# Nanobody variants against DinB

The target is the damage-inducible protein DinB from Chitinophagaceae.

Target sequence: MKLAQSFATELEYEAAITVKFLERIPMDRFDWTPHEKSMSLGRLANHIGELAGWIPVTLNSDELDFDQFKYTRWDYRDNASLIEAFKASIQNAIQLLLETSNEAFMDLWTLRRGEHITFTLPKAAVIRNNCLNHLYHHRAQLSVYLRLLDIPVPGAYGPSADEKRAG

Starting nanobody, numbered sequentially along the chain: EVQLVESGGGLVQPGRSLTLSCAASGFTIGPYTMGWYRQAPGKQRELVAAIFSQFTLYADSVKGRFTISRDNAKNSIYLQMNSLRPEDTALYYCAANSIISGRRVYYWGQGTQVTVSS

Co-folded model of the target and the binder:
């Protein structure tokens, strides 16, 4: 099995679902939060959009040292711009995934802060955990945010309560 | 054909600013690591700044003075160089790189000269 095709097909499918959620975000409620310890709606939305950008990071390096690199967060304040950036990020990730051999997916990748190693894992595992699972985790949080704001929630892997079932 | 074309170099006085530009053609820069490198006479080429996804990296000698940025719509990267010093004098190269089949592959521009002197 080619891991590249498996990841790319999954990412394409999941991105289409994710766009349905991003379309529903009321950006005039950017600073709204369900709890003082939770991300705001706008931060969560932008964080979801950023996650595919970790795929090129993983594929094109052997490590990331947070002591050496500066991370710049997205701050999109309208749905069209956020979705445009998300789709572009997805296409960049898919392009690199499809250029990557099975052997390269098994190369080790390290996350560190200076001398402190947070983890060292095969790139395939980093993509699965830190990119894809992470995206699904936060998208599930977004569904709860939308519900709390009384916004119809799209179906992900089946209809939501806001969608009628056939039959 | 893959091409990287640098521009914006020149002669400037210490303490002044320059902006370097690098326009890419023949490929889309978004997936790749993009960077600025420099080579002073008699010295090895060194990384100045890199940008990929949400991350930037700077050489210690330029932190706080130089800023790398990317404009995917123009398929270009930039280097804003503030508070220039004579030791910043070098030929500045734009580079794109990616790991292909376990091996890092680079595409280089021809370079643009920056000279900082009175």

All structures and outcomes here are computed predictions, untested by experiment.

## The CDR1 and CDR2 loops

Round 1. Binder P31 rests against target N92 and L96, its backbone hydrogen-bonded to N60, while binder F52 touches target V57 and F69. What does P31T/F52I do?

Result: The variant comes out ahead in the prediction and becomes the parent sequence. T31 keeps proline's contacts, and I52 meets target P56 and V57, though binder Y32 loses a hydrogen bond to target Q95. Isoleucine may fit this helix better, but either replacement could be responsible.

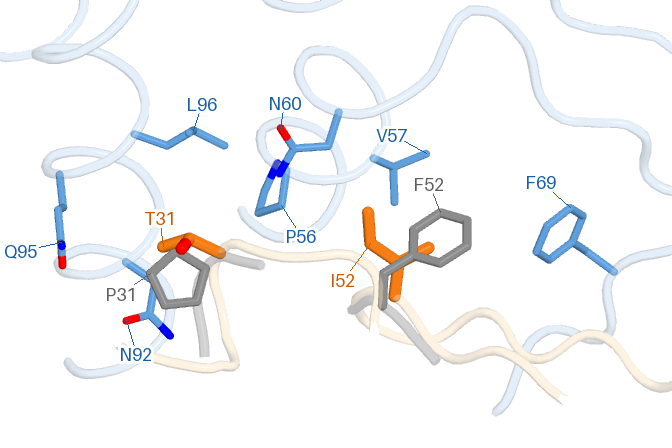
P31T/F52I near target P56, V57, N60 and N92, with old side chains gray, new ones orange and target residues blue. Each close-up shows one of several predicted models, with close polar atoms joined by dashes; a bond that most other predictions lack is treated as absent in the text.

Round 2. Binder G30 grazes target P56 and N92, and binder S53 hydrogen-bonds to the backbone of target G53. How does G30R/S53T fare?

Result: It is expected to be a weaker binder. R30 reaches target N92, and T53 keeps the bond while adding target P56. Binder Q54 and F55 lose target E50 and F66 respectively, suggesting that extra bulk shifts CDR2.

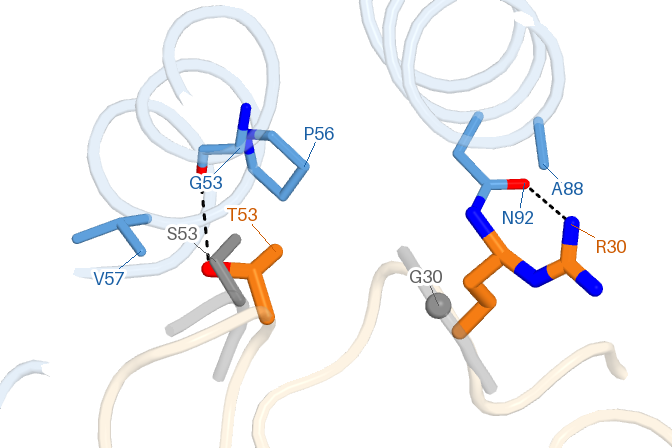
G30R/S53T with target G53, P56 and N92.

Round 3. Binder T33 only brushes target N60. Does T33I matter?

Result: The prediction is about level, so the parent sequence stays. I33 settles against target N60, a contact that apparently adds little.

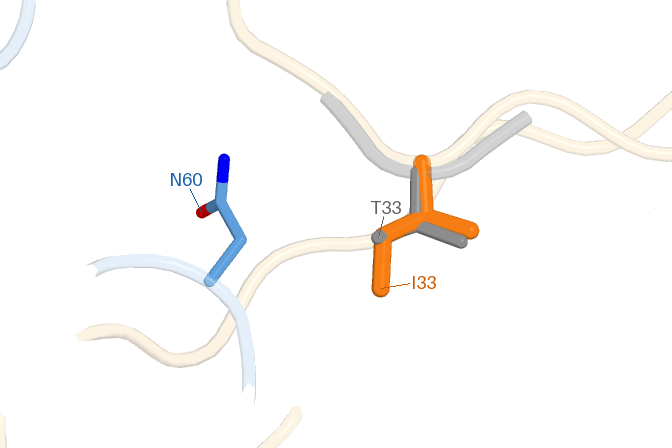
T33I beside target N60.

Round 4. Binder Q54 lies against target E50, Y71 and W74 and pairs backbones with T72; binder R103 has no lasting contact. What follows from Q54G/R103K?

Result: The variant falls far behind in the prediction. G54 retains only the backbone bond, and K103 stays free. CDR3 gains bonds to target E99, but losing the glutamine side chain probably outweighs them.

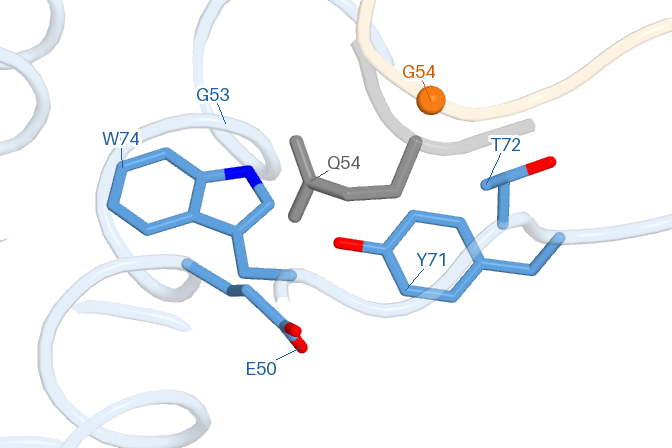
Q54G with target E50, Y71, T72 and W74.

Round 5. Binder T31 touches target N60, N92 and L96, and binder Q54 has the contacts just described. What about T31E/Q54G?

Result: Binding is far less likely, by the model. The nanobody cannot be placed reliably, so contacts offer no explanation.

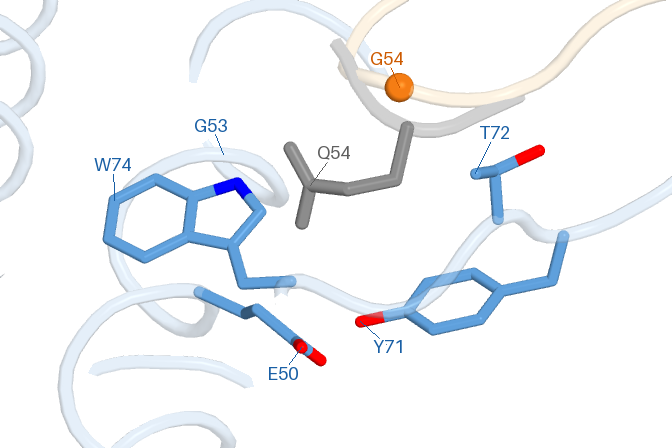
Q54G, overlaid on the parent sequence's pose, near target E50, Y71, T72 and W74.

## CDR3 and its neighbouring loops

Round 6. Binder L57 leans on target Q68 and F69, and binder I99 on target N60. What happens with L57Q/I99Q?

Result: This is expected to be a stronger binder, and both replacements carry forward. Q57 hydrogen-bonds to target Q68 while still touching F69. Binder Q99 bonds to target D62 and, through its backbone, N60, although binder S98 loses its bond to that asparagine. Glutamine plausibly suits these polar loop residues, but neither replacement is tested alone.

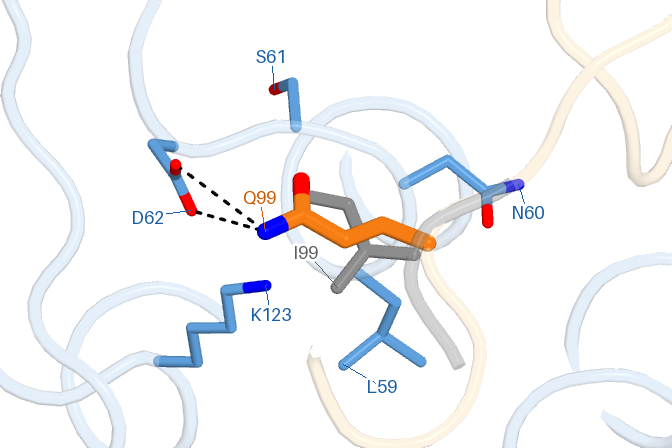
I99Q with target N60, S61 and D62.

Round 7. Binder T31 now contacts target N60, N92 and Q95, while binder Q54 touches target E50 and Y71 and bonds to T72 and W74. How does T31S/Q54G compare?

Result: It comes out behind in the prediction. S31 trades packing for hydrogen bonds to target N92, and G54 keeps only its backbone bond to target T72. The smaller residues probably cover too little surface.

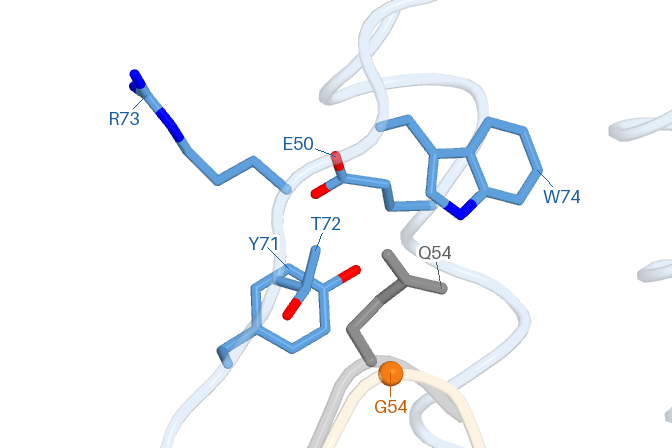
Q54G beside target E50, Y71, T72 and W74.

Round 8. Binder S98 now scarcely reaches target N60. What does S98R change?

Result: The variant is more likely to bind, by the model, and becomes the parent sequence. R98 lies along target N60 and L96 and forms a salt bridge with E99. Its reach and positive charge likely explain the gain, despite binder Q54 losing its packing against target W74.

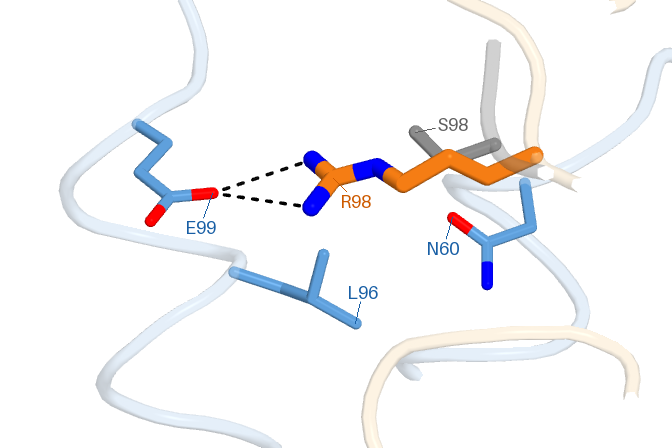
S98R with target N60, L96 and E99.

## CDR2 and the aromatic patch

Round 9. Binder S53 bonds to target G53, and binder Q54 to target E50, Y71 and T72. Where does S53Q/Q54V land?

Result: Behind the parent sequence in the prediction. Q53 spreads over target G53, P56 and V57, and V54 preserves the packing and backbone pairing. Both positions lose their side-chain hydrogen bonds, which may be the cost.

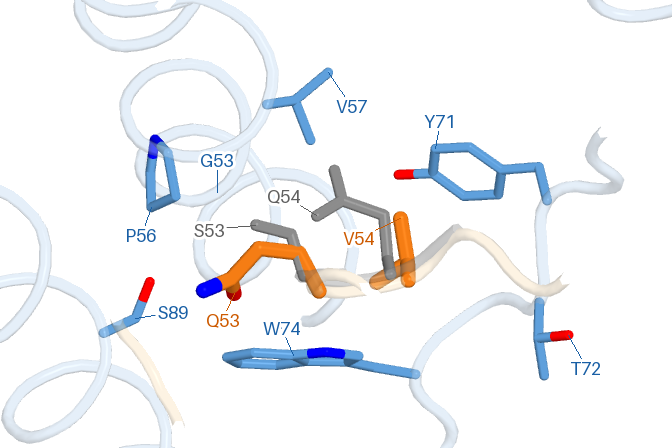
S53Q/Q54V near target G53, P56, V57 and Y71.

Round 10. Binder F55 nestles among target W54, V57, L64, F66, F69 and Y71; binder Y58 skims target Q68. What is the effect of F55S/Y58W?

Result: A much weaker binder is expected. S55 hardly reaches the patch, while W58 meets target K70. Leaving the hydrophobic pocket unfilled is the likeliest cause.

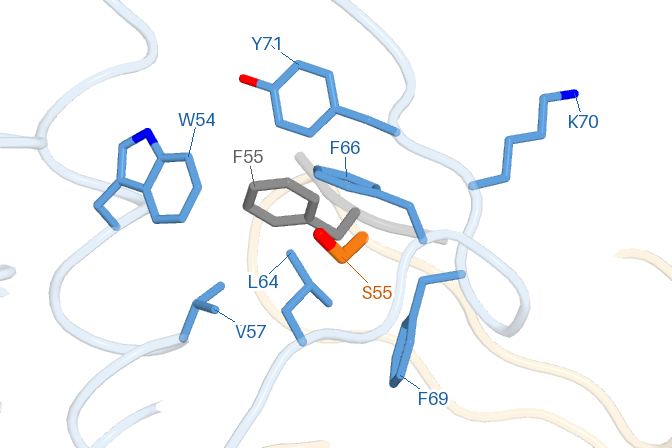
F55S among target W54, V57, L64, F66, F69 and Y71.

## CDR1 and the target helices

Round 11. Binder G30 sits at the edge of target P56 and N92. How does G30D do?

Result: By the model, it is less likely to bind. D30 presses against target N92 and no contacts are lost, so they do not explain the drop.

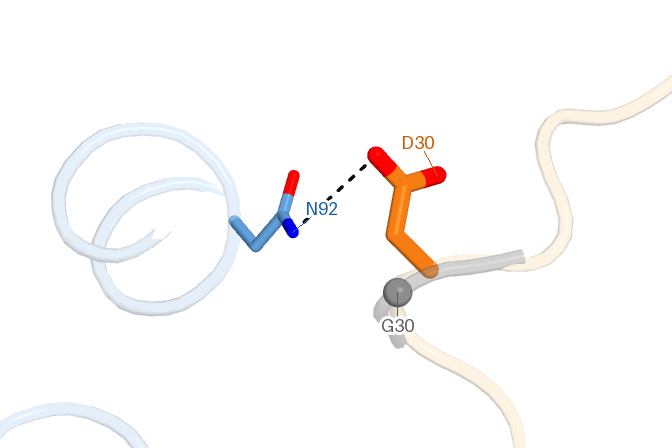
G30D beside target N92.

Round 12. Binder G30 makes the same faint contacts, and binder R98 engages target N60, L96 and E99. What comes of G30Y/R98N?

Result: The pair comes out behind in the prediction. Y30 covers target P56 and N92, but N98 retains only target N60. Both the missing salt bridge and the loss of glycine may contribute.

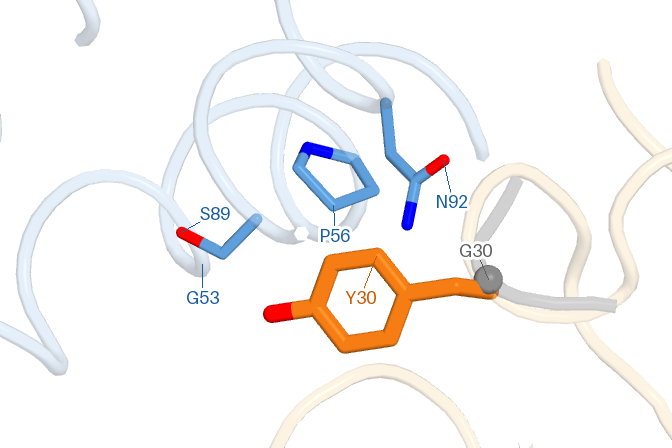
G30Y with target P56 and N92.

Round 13. Binder T31 contacts target N60, N92, Q95 and L96, and binder S53 bonds to target G53. What does T31N/S53G bring?

Result: The model makes binding far less likely. N31 gains a bond to the backbone of target N92 but leaves Q95. Binder position 53 loses its hydrogen bond and nearly all contact, which may loosen CDR2.

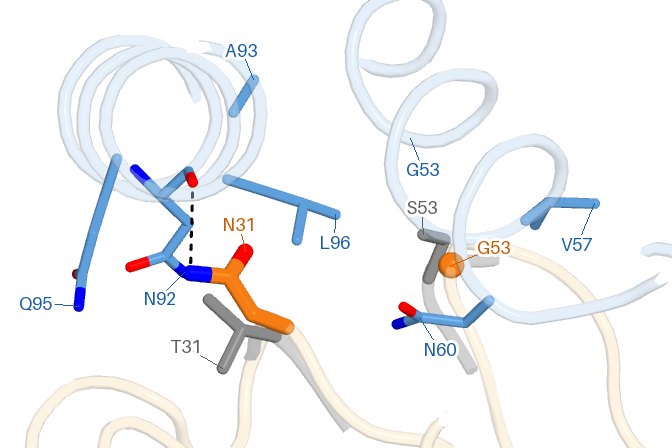
T31N/S53G near target G53, N60, N92 and Q95.

Round 14. Binder G30 only just touches target P56 and N92. What if the replacement is G30I?

Result: It is expected to be a weaker binder. I30 adds packing and a backbone bond to target N92, while binder T31 slips off target Q95. Since every side chain tried here accompanies a decline, the loop may need glycine's small size or flexibility.

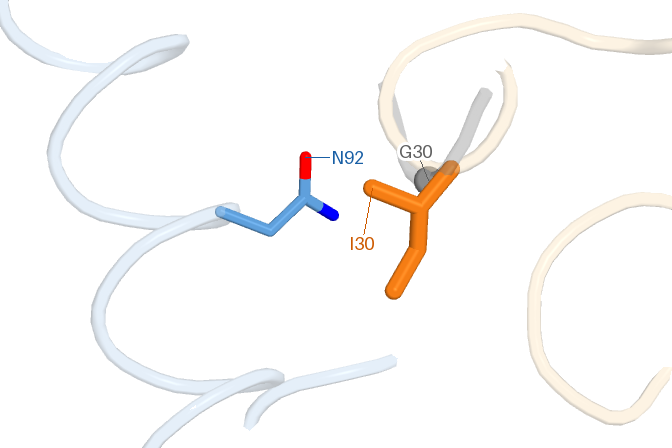
G30I next to target N92.

## Along the target's loops

Round 15. Binder Q57 rests on target Q68 and F69, and binder R104 bonds to the backbone of target N60. How does Q57S/R104K turn out?

Result: Predicted binding is about unchanged, and the parent sequence is kept. S57 bonds to the backbone of target Q68 and still touches F69, whereas K104 makes no stable contact. The effects may be small or may cancel.

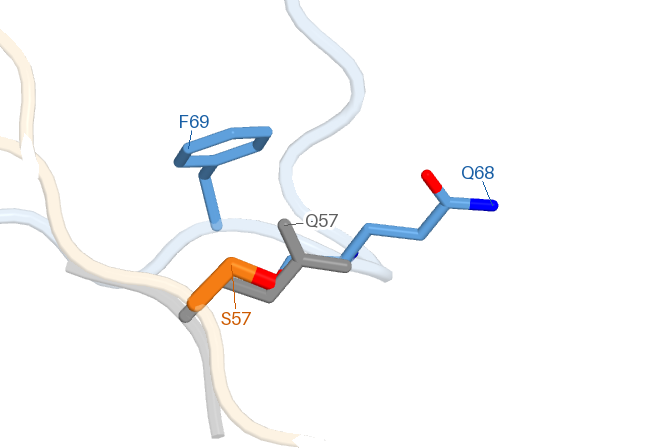
Q57S with target Q68 and F69.

Round 16. Binder T33 grazes target N60, and binder F55 fills the target's hydrophobic pocket. What does T33Q/F55R do?

Result: It comes out far behind in the prediction. Q33 merely brushes target N60 and S61. R55 keeps target L64, F69 and Y71 but loses W54, V57 and F66, probably because a charged group suits this nonpolar site poorly.

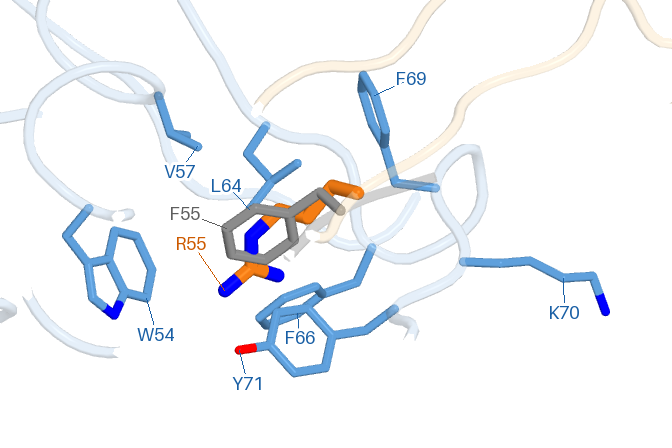
F55R among target W54, V57, L64, F66, F69 and Y71.

## The whole interface

The best design carries P31T/F52I/L57Q/S98R/I99Q and comes out far ahead of the start, with a confidently predicted interface.

Final sequence: EVQLVESGGGLVQPGRSLTLSCAASGFTIGTYTMGWYRQAPGKQRELVAAIISQFTQYADSVKGRFTISRDNAKNSIYLQMNSLRPEDTALYYCAANRQISGRRVYYWGQGTQVTVSS

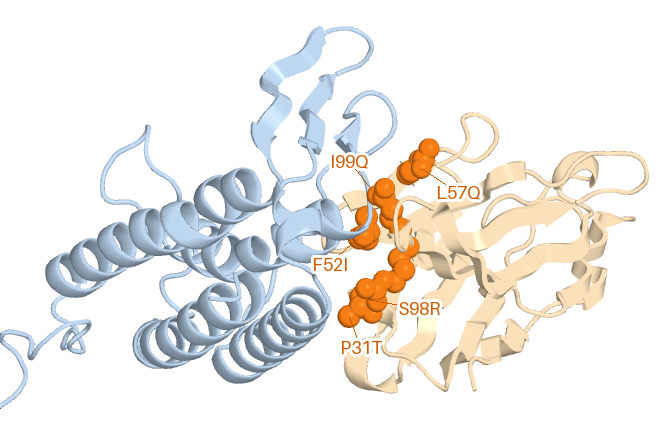
The final complex, with the target pale blue, the binder pale orange and side chains that differ from the start as orange spheres.

The predictions favor a hydrophobic centre surrounded by polar contacts. In CDR2, aromatic F55 fills the pocket, small polar S53 bonds to target G53, and the longer Q54 reaches target E50 and Y71. The backbones of binder Q54 and T56 pair with target T72 and K70. The side-chain preferences here are inferred from paired replacements.

In CDR3, the model favors a long, positive residue at 98 facing target E99, a gain seen with that replacement alone. Binder T31 with I52, and Q57 with Q99, are favored as pairs, with isoleucine against a target helix and the glutamines beside polar loop residues. Binder positions 33, 57 and 104 appear to allow some variation.

The predictions argue against adding a side chain at binder position 30, shrinking 53 or 54 to glycine, enlarging 53, or putting a small polar or charged residue at 55. Extra contacts alone do not guarantee better predicted binding.